Ranked variants of a minibinder against a Chloroflexota DnaJ-related protein domain

The starting design was a helical minibinder of 94 residues that lay against its target with helices 1 and 2. The target was the DnaJ homologue subfamily C member 28 conserved domain-containing protein from Chloroflexota.

Target sequence: MPNIEELLRKAMEEGKFDNLPGKGKPLRLDKNNPYADSDWDLAYHIIKESGYTLPWIETLHEIENNLDSARQELLLAWKWRQTCISNDFSKINVNAEWDGALEVFEDKLIDLNQRIRDYNLEVPNDHFQRPILNFEQEVEKVKTIAE

Starting binder sequence: SLSVLERFAENVEIAVDYAALSVRQAREKAEKKIAAGEDGEEVKEEVEAFVKEKLEQLRQMLEKAYRDALEELERKGGKPGALEGFPELLALLQ

Predicted structure:
């Protein structure tokens, strides 16, 4: 697998950054600050414009997309619950349906947390690591967005 | 009167979207059951029954939302024709 720091260093030495947004801003490979956001932004921009995607970047995007999708599904279930209550729709057991939605969400977060653990083993430095998801906190986030 | 219509439109959208999500999740669960060795015809019948139940619940919810919106429009002096055509849409769900 390519080492992204070596790829960036080679590209800088070859002048491949001269025509990119932010030209005239040298890329600094400062070992005292391996988490410099400007270095990551430049690398991400170059790789995205080339059409090449590093495997752990693809994994991160997959995790983020699946998390967003899971959140949107739970948000919709929450909005449905509030809609049924507001309209006094007695033919729906809203608590049973909400419990089912929470169960689906929890199963998705369990799967996502396994993917996050695997992702965290593959990243080039700790700056790119992602925290494990907490079920109760994620549920409260969804309810807050709906309010 | 405009807020009544906006709330009604939002309720319709949420109900339709949730029914679609429910059907999709039921079909995904059915695929897992078949892959796990359950009888394909029995699983298909379960999904079809679930879909029919969800469509009827959607129709009933939309009908109630329509009636409630009409009542609120009349109470606020709104024009009942603002929701004209919606009963015909409900008939298509049958």
């Amino acid at each position: 697998m390519p080492n992204i720091e070596e790829l960036l260093r080679k590209a800088m030495e070859e002048g491949k950054f001269d025509n990119l947004p932010g030209k005239g801003k040298p890329l600094r490979l400062d070992k005292n600050n391996p988490y410099a956001d400007s270095d990551w932004d430049l690398a991400y921009h170059i790789i995205k414009e080339s059409g090449y995607t590093l495997p752990w970047i693809e994994t991160l995007h997959e995790i983020e997309n699946n998390l967003d999708s899971a959140r949107q599904e739970l948000l919709l279930a929450w909005k449905w619950r509030q809609t049924c209550i507001s309209n006094d729709f007695s033919k729906i057991n809203v608590n049973a349906e909400w419990d089912g939605a929470l169960e689906v969400f929890e199963d998705k977060l369990i799967d996502l947390n396994q993917r996050i653990r695997d992702y965290n083993l593959e990243v080039p430095n700790d700056h790119f690591q992602r925290p494990i998801l907490n079920f109760e906190q994620e549920v409260e986030k969804v309810k807050t967005i709906a309010e | 009167s405009l807020s009544v219509l906006e709330r009604f439109a939002e309720n319709v959208e949420i109900a339709v979207d949730y029914a679609a999500l429910s059907v999709r999740q039921a079909r995904e669960k059915a695929e897992k059951k078949i892959a796990a060795g359950e009888d394909g015809e029995e699983v298909k019948e379960e999904v079809e029954a679930f879909v029919k139940e969800k469509l009827e619940q959607l129709r009933q919810m939309l009908e109630k939302a329509y009636r409630d919106a009409l009542e609120e429009l009349e109470r606020k002096g709104g024009k009942p024709g603002a929701l004209e055509g919606f009963p015909e849409l409900l008939a298509l769900l049958q």

Every structure and outcome here reflects a computed picture of the interface, and none was measured at the bench.

Binder helix 1 ran along a target helix. Its Ile14, Ala15 and Tyr18 gathered around target Trp80, with Ile14 also touching target Lys79, and Tyr18 meeting target Ala77 and hydrogen bonding to target Glu97. Binder Asn11 rested on target Thr83, while binder Asp17 and Leu21 covered target Leu76. Target Glu73 lay against Leu21 and formed a salt bridge with binder Arg24.

From binder helix 2, Lys54 paired with target Glu97, Gln57 met target Ile92, and Met61 sat among target Trp80, Thr83 and Phe89. Binder Lys64 reached the target loop spanning Asn87 to Phe89.

1. Swapping binder Lys64 to Ser left predicted affinity about the same. The lysine had hydrogen bonded to the backbone of target Asn87 and leaned on Asp88 and Phe89. Serine, in a shifted pose, kept only the Phe89 contact, which suggests that the longer reach into this loop was worth little. The starting design remained the running best.

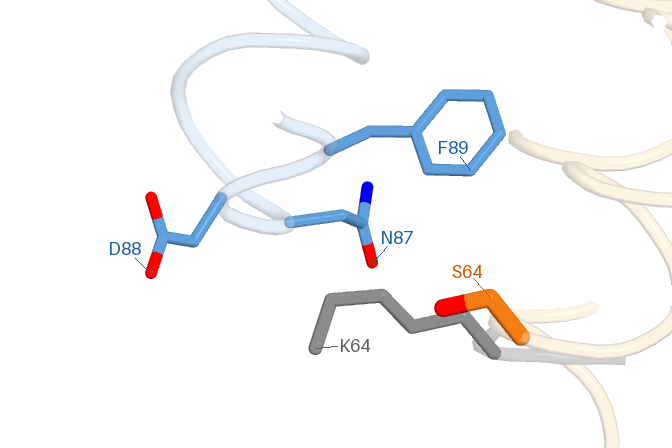
Binder Lys64 to Ser beside target Asn87, Asp88 and Phe89, with the old side chain in gray, the new one in orange and target residues in blue. These views use one predicted model apiece and draw its polar contacts as dashes; the description keeps to bonds found in a majority of the models.

2. With binder Tyr18 to Phe, Leu21 to Arg and Arg24 to Ile together, the design was predicted to bind far more weakly. It could not be placed reliably on the target, so any explanation rests on the old contacts. Phenylalanine lacks the hydroxyl that bonded to target Glu97, arginine put a charge where leucine had covered target Leu76, and isoleucine cannot form a salt bridge with target Glu73. Any of these could have contributed, and none was kept.

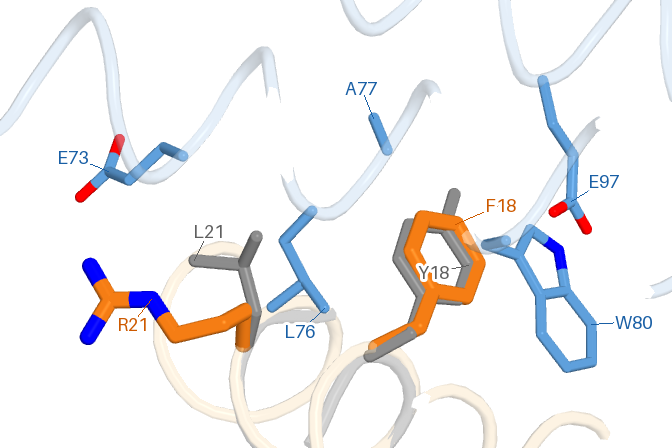
Binder Tyr18 to Phe and Leu21 to Arg, laid onto the earlier pose, with target Glu73, Leu76, Ala77, Trp80 and Glu97.

3. Binder Tyr18 to Asn, on its own, made predicted affinity fall sharply. Tyrosine had set its ring against target Ala77 and Trp80 while reaching Glu97, and the variant had no dependable binding position. Asparagine can hydrogen bond too, but it was probably too short and polar to do both jobs. Tyr18 stayed.

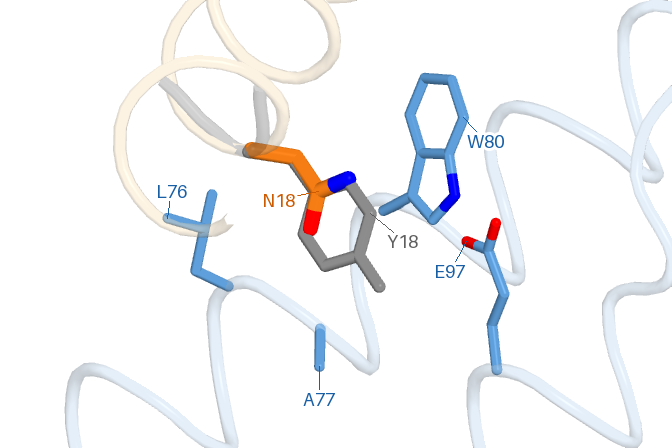
Binder Tyr18 to Asn, superimposed on the earlier pose, with target Leu76, Ala77, Trp80 and Glu97.

4. The modelled interaction got weaker when binder Ile14 was changed to Tyr. Isoleucine had fitted against target Lys79 and Trp80, whereas the tyrosine variant's placement was uncertain. A large ring with a polar tip may have been a poor match for a spot that held a compact aliphatic group. The swap was dropped.

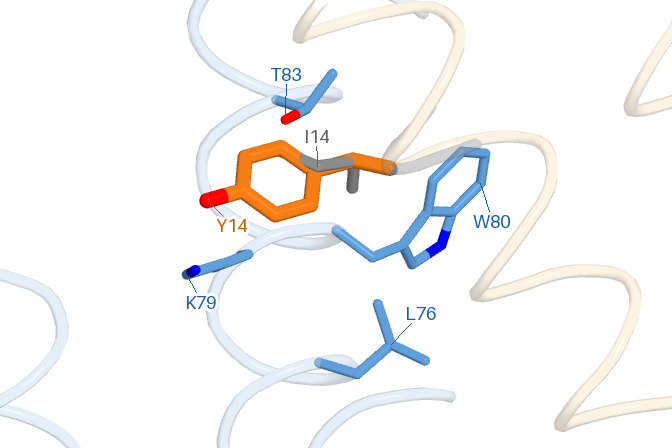
Binder Ile14 to Tyr, laid onto the earlier pose, near target Leu76, Lys79, Trp80 and Thr83.

5. Binder Arg24 to Lys made no appreciable difference to predicted binding. The pose moved, but lysine formed a salt bridge with target Glu73 just as arginine had. The positive charge seemed to matter more than the group carrying it, and the running best kept its arginine.

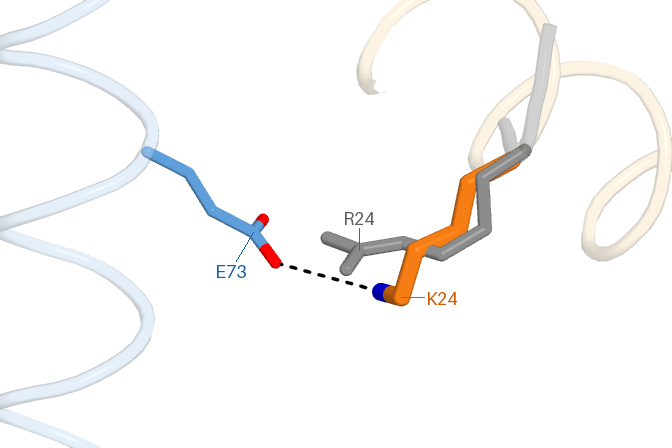
Binder Arg24 to Lys opposite target Glu73.

6. Changing binder Ile14 to Met was predicted to impair binding. No trustworthy pose emerged to show whether the contacts with target Lys79 and Trp80 survived. Since methionine is also nonpolar, greasiness alone was apparently not enough, and the branched, less flexible shape of isoleucine may have counted. Ile14 was retained.

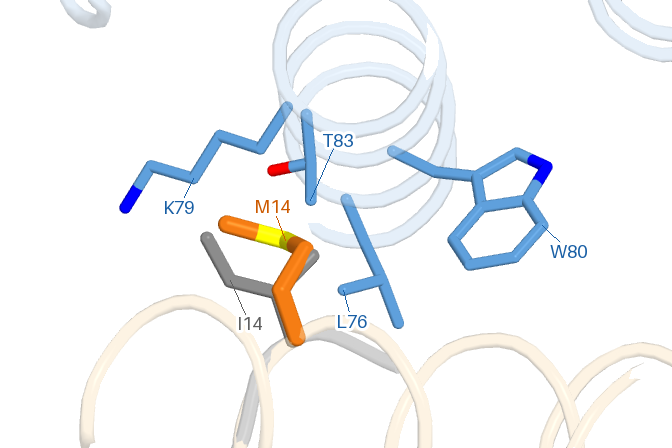
Binder Ile14 to Met, overlaid on the earlier pose, with target Leu76, Lys79, Trp80 and Thr83.

7. This step combined binder Ile14 to Ala, Asp17 to Ser and Tyr18 to Phe, and the modelled interface deteriorated. The new contacts could not be read with confidence, but each swap trimmed something: bulk against target Lys79 and Trp80, reach toward target Leu76, and the hydroxyl that met target Glu97. The loss could not be assigned to any one of them, and the set was discarded.

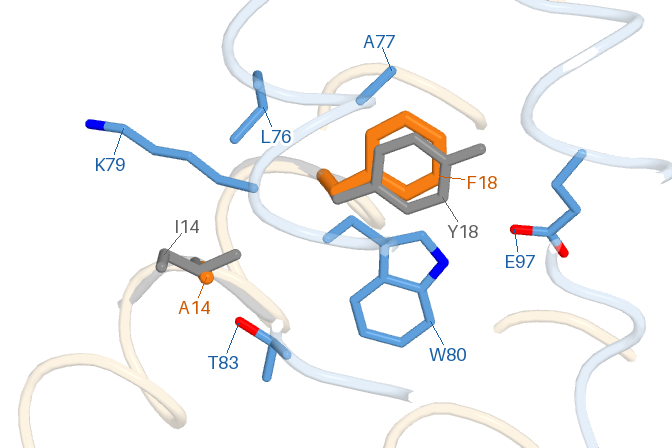
Binder Tyr18 to Phe and Ile14 to Ala, laid onto the earlier pose, with target residues including Lys79, Trp80 and Glu97.

8. Predicted affinity held roughly steady with binder Met61 to Ile. Isoleucine still touched target Trp80 and Phe89 and traded Thr83 for Ile92, so this nonpolar patch appeared to accept either shape. Binder Tyr18 also lost its hydrogen bond to target Glu97 at no evident net cost, a hint that the bond was not essential. Met61 stayed in the running best.

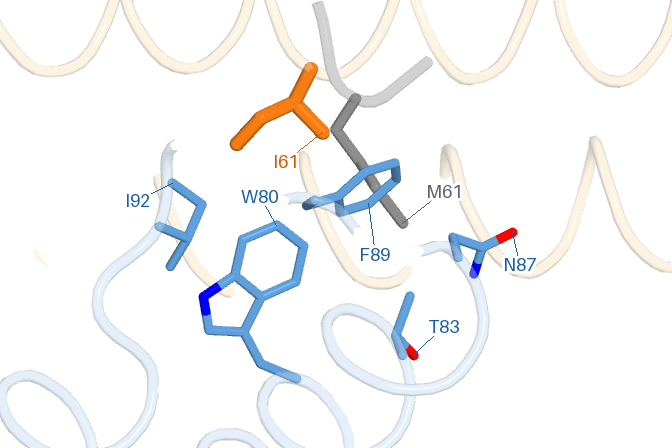
Binder Met61 to Ile among target Trp80, Thr83, Asn87, Phe89 and Ile92.

9. Binder Leu21 to Pro made the modelled interaction much weaker. Leucine had lain across target Glu73 and Leu76, and the variant found no convincing seat on the target. Proline lacks the backbone amide hydrogen that a helix needs, so it probably distorted helix 1 as well as removing the leucine's packing. It was not carried forward.

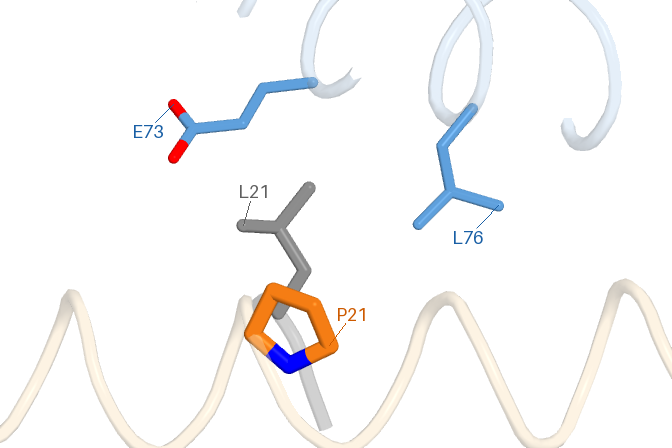
Binder Leu21 to Pro, superimposed on the earlier pose, with target Glu73 and Leu76.

10. After the swap of binder Ala9 to Arg, the design was predicted to bind far more tightly. Neither residue made a consistent contact with the target from this helix 1 position, so direct contacts did not explain the gain. The pose did shift, and the long, charged side chain may have favored a different overall arrangement. This variant became the running best.

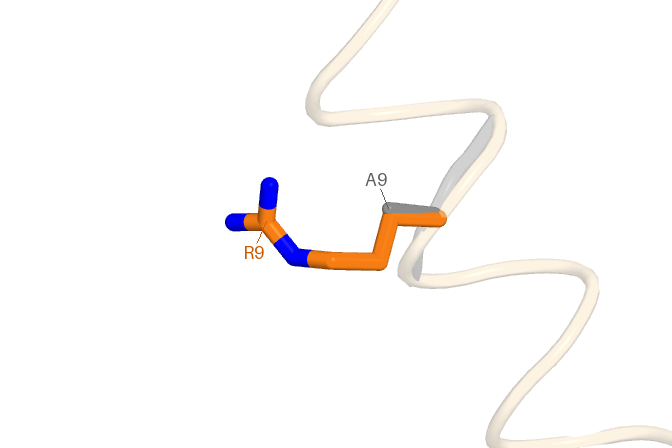
Binder Ala9 to Arg, with the old binder laid onto the new pose and no target residue near enough to draw.

11. On the Arg9 background, binder Lys64 to His left the modelled interaction about as strong as before. Histidine preserved the hydrogen bond to the backbone of target Asn87 and added packing against Asn87 and Phe89, while binder Met61 picked up target Thr83. As with serine, altering the contacts at this loop had little effect, and Lys64 remained.

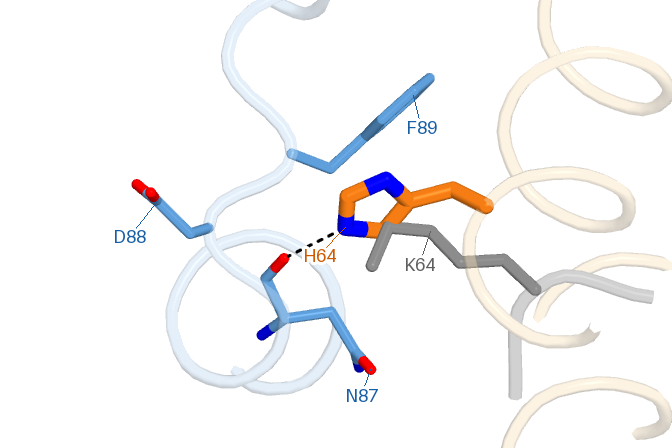
Binder Lys64 to His beside target Asn87, Asp88 and Phe89.

12. Predicted affinity fell steeply with binder Tyr18 to Leu, Arg67 to Phe and Leu93 to Arg. Tyrosine had been touching target Leu76, Ala77, Trp80 and Glu97, with a hydrogen bond to the last, and the variant had no reliable pose. Arg67 in helix 2 and Leu93 in helix 3 had made no lasting target contact. That made the lost ring the likeliest cause, although the other swaps could have disturbed the binder's own fold. All three were set aside.

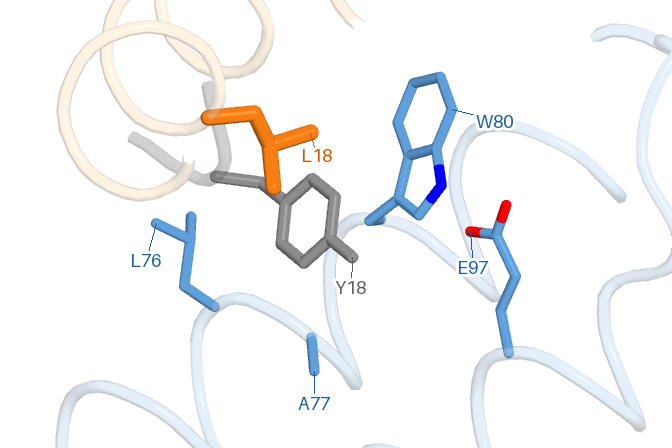
Binder Tyr18 to Leu with target Leu76, Ala77, Trp80 and Glu97.

13. Binder Ala15 to Leu, Tyr18 to Arg and Leu92 to Tyr were together predicted to improve binding. In a shifted pose, Leu15 reached target Thr83 and Phe89, where alanine had touched Trp80. Arg18 still lay along target Ala77 and Trp80 and now made a salt bridge with Glu97. Position 92 in helix 3 went from grazing target Lys16 to grazing target Leu7, and binder Asn11 lost a hydrogen bond to target Asn87. The larger nonpolar side chain at 15 was a plausible contributor, but no swap was isolated. All three entered the running best.

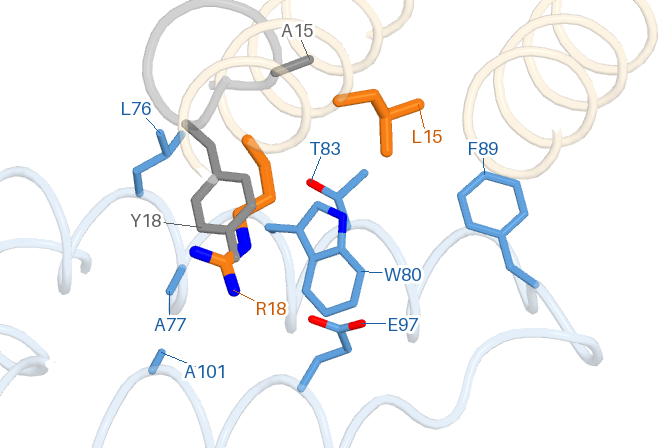
Binder Tyr18 to Arg and Ala15 to Leu, with target residues including Ala77, Trp80, Thr83, Phe89 and Glu97.

14. Binder Arg18 was swapped to Tyr, and predicted affinity rose. The pose moved again, and tyrosine kept the contacts with target Ala77 and Trp80, added Leu76, and replaced the salt bridge to Glu97 with a hydrogen bond. A broad ring apparently suited this site better than a charge pair did. The previous step's gain therefore probably came from Leu15, Tyr92 or both. This became the running best.

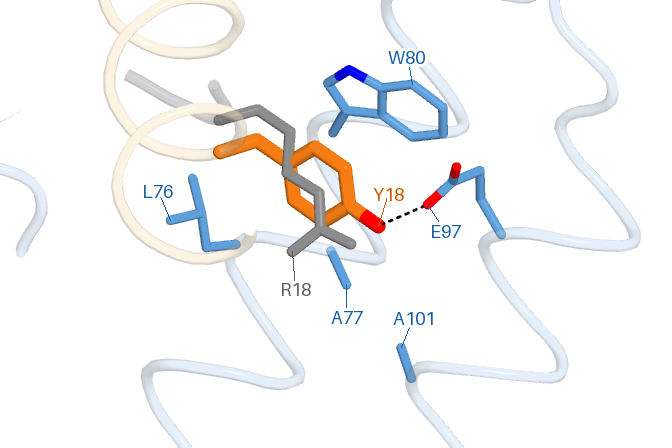
Binder Arg18 to Tyr with target Leu76, Ala77, Trp80, Glu97 and Ala101.

15. With binder Ile14 to Tyr on this newer background, the modelled interface deteriorated greatly. Tyrosine stayed against target Lys79 and gained a hydrogen bond to Thr83, but gave up Trp80. The binder shifted so that its Leu15, Lys54 and Gln57 met target Trp80, while its Asn11, Leu15 and Leu21 parted from target Thr83, Phe89 and Leu76, respectively. The bulky ring seemed to have pushed helix 1 out of its fit, and the swap was rejected.

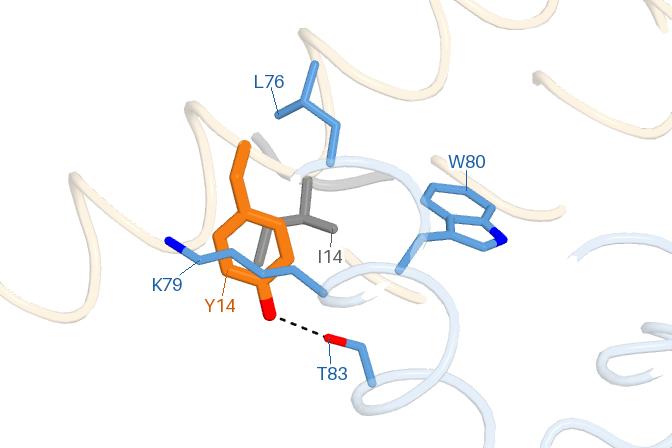
Binder Ile14 to Tyr with target Leu76, Lys79, Trp80 and Thr83.

The best design overall came from step 14 and was predicted to bind far more tightly than the start. It carried Ala9 to Arg, Ala15 to Leu and Leu92 to Tyr.

Final binder sequence: SLSVLERFRENVEILVDYAALSVRQAREKAEKKIAAGEDGEEVKEEVEAFVKEKLEQLRQMLEKAYRDALEELERKGGKPGALEGFPELLAYLQ

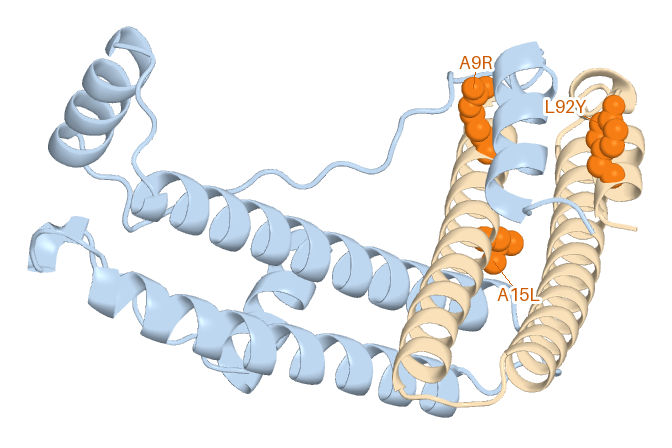
The whole final complex, with the target in pale blue, the binder in pale orange and the side chains that differ from the start as orange spheres.

Its interface was modelled with confidence and extended onto the target's N-terminal region. Here binder Arg9 hydrogen bonded to the backbone of target Phe17 and Gly22 and lay against Leu20, Gly22 and Lys23. That offered a possible reason for its value, though these contacts were not evident at step 10. Binder Val12, Phe86 and Leu89 surrounded target Phe17, binder Phe8 met target Leu20, and binder Val23 and Leu55 covered target Ile4. Binder Tyr92 hydrogen bonded to target Lys16, and binder Arg24 paired with both target Glu5 and Glu73.

For this target, the predictions favored an intact helix 1 with a compact, branched isoleucine at 14 and a tyrosine at 18, both against target Trp80. They also favored arginine at 9, and leucine at 15 with tyrosine at 92, a pair never tested apart. Either positive side chain served at binder position 24 opposite target Glu73, methionine or isoleucine served at 61, and position 64 was tolerant. They argued against tyrosine or methionine at 14, a small polar residue at 18, proline at 21, and trimming several helix 1 contacts at once.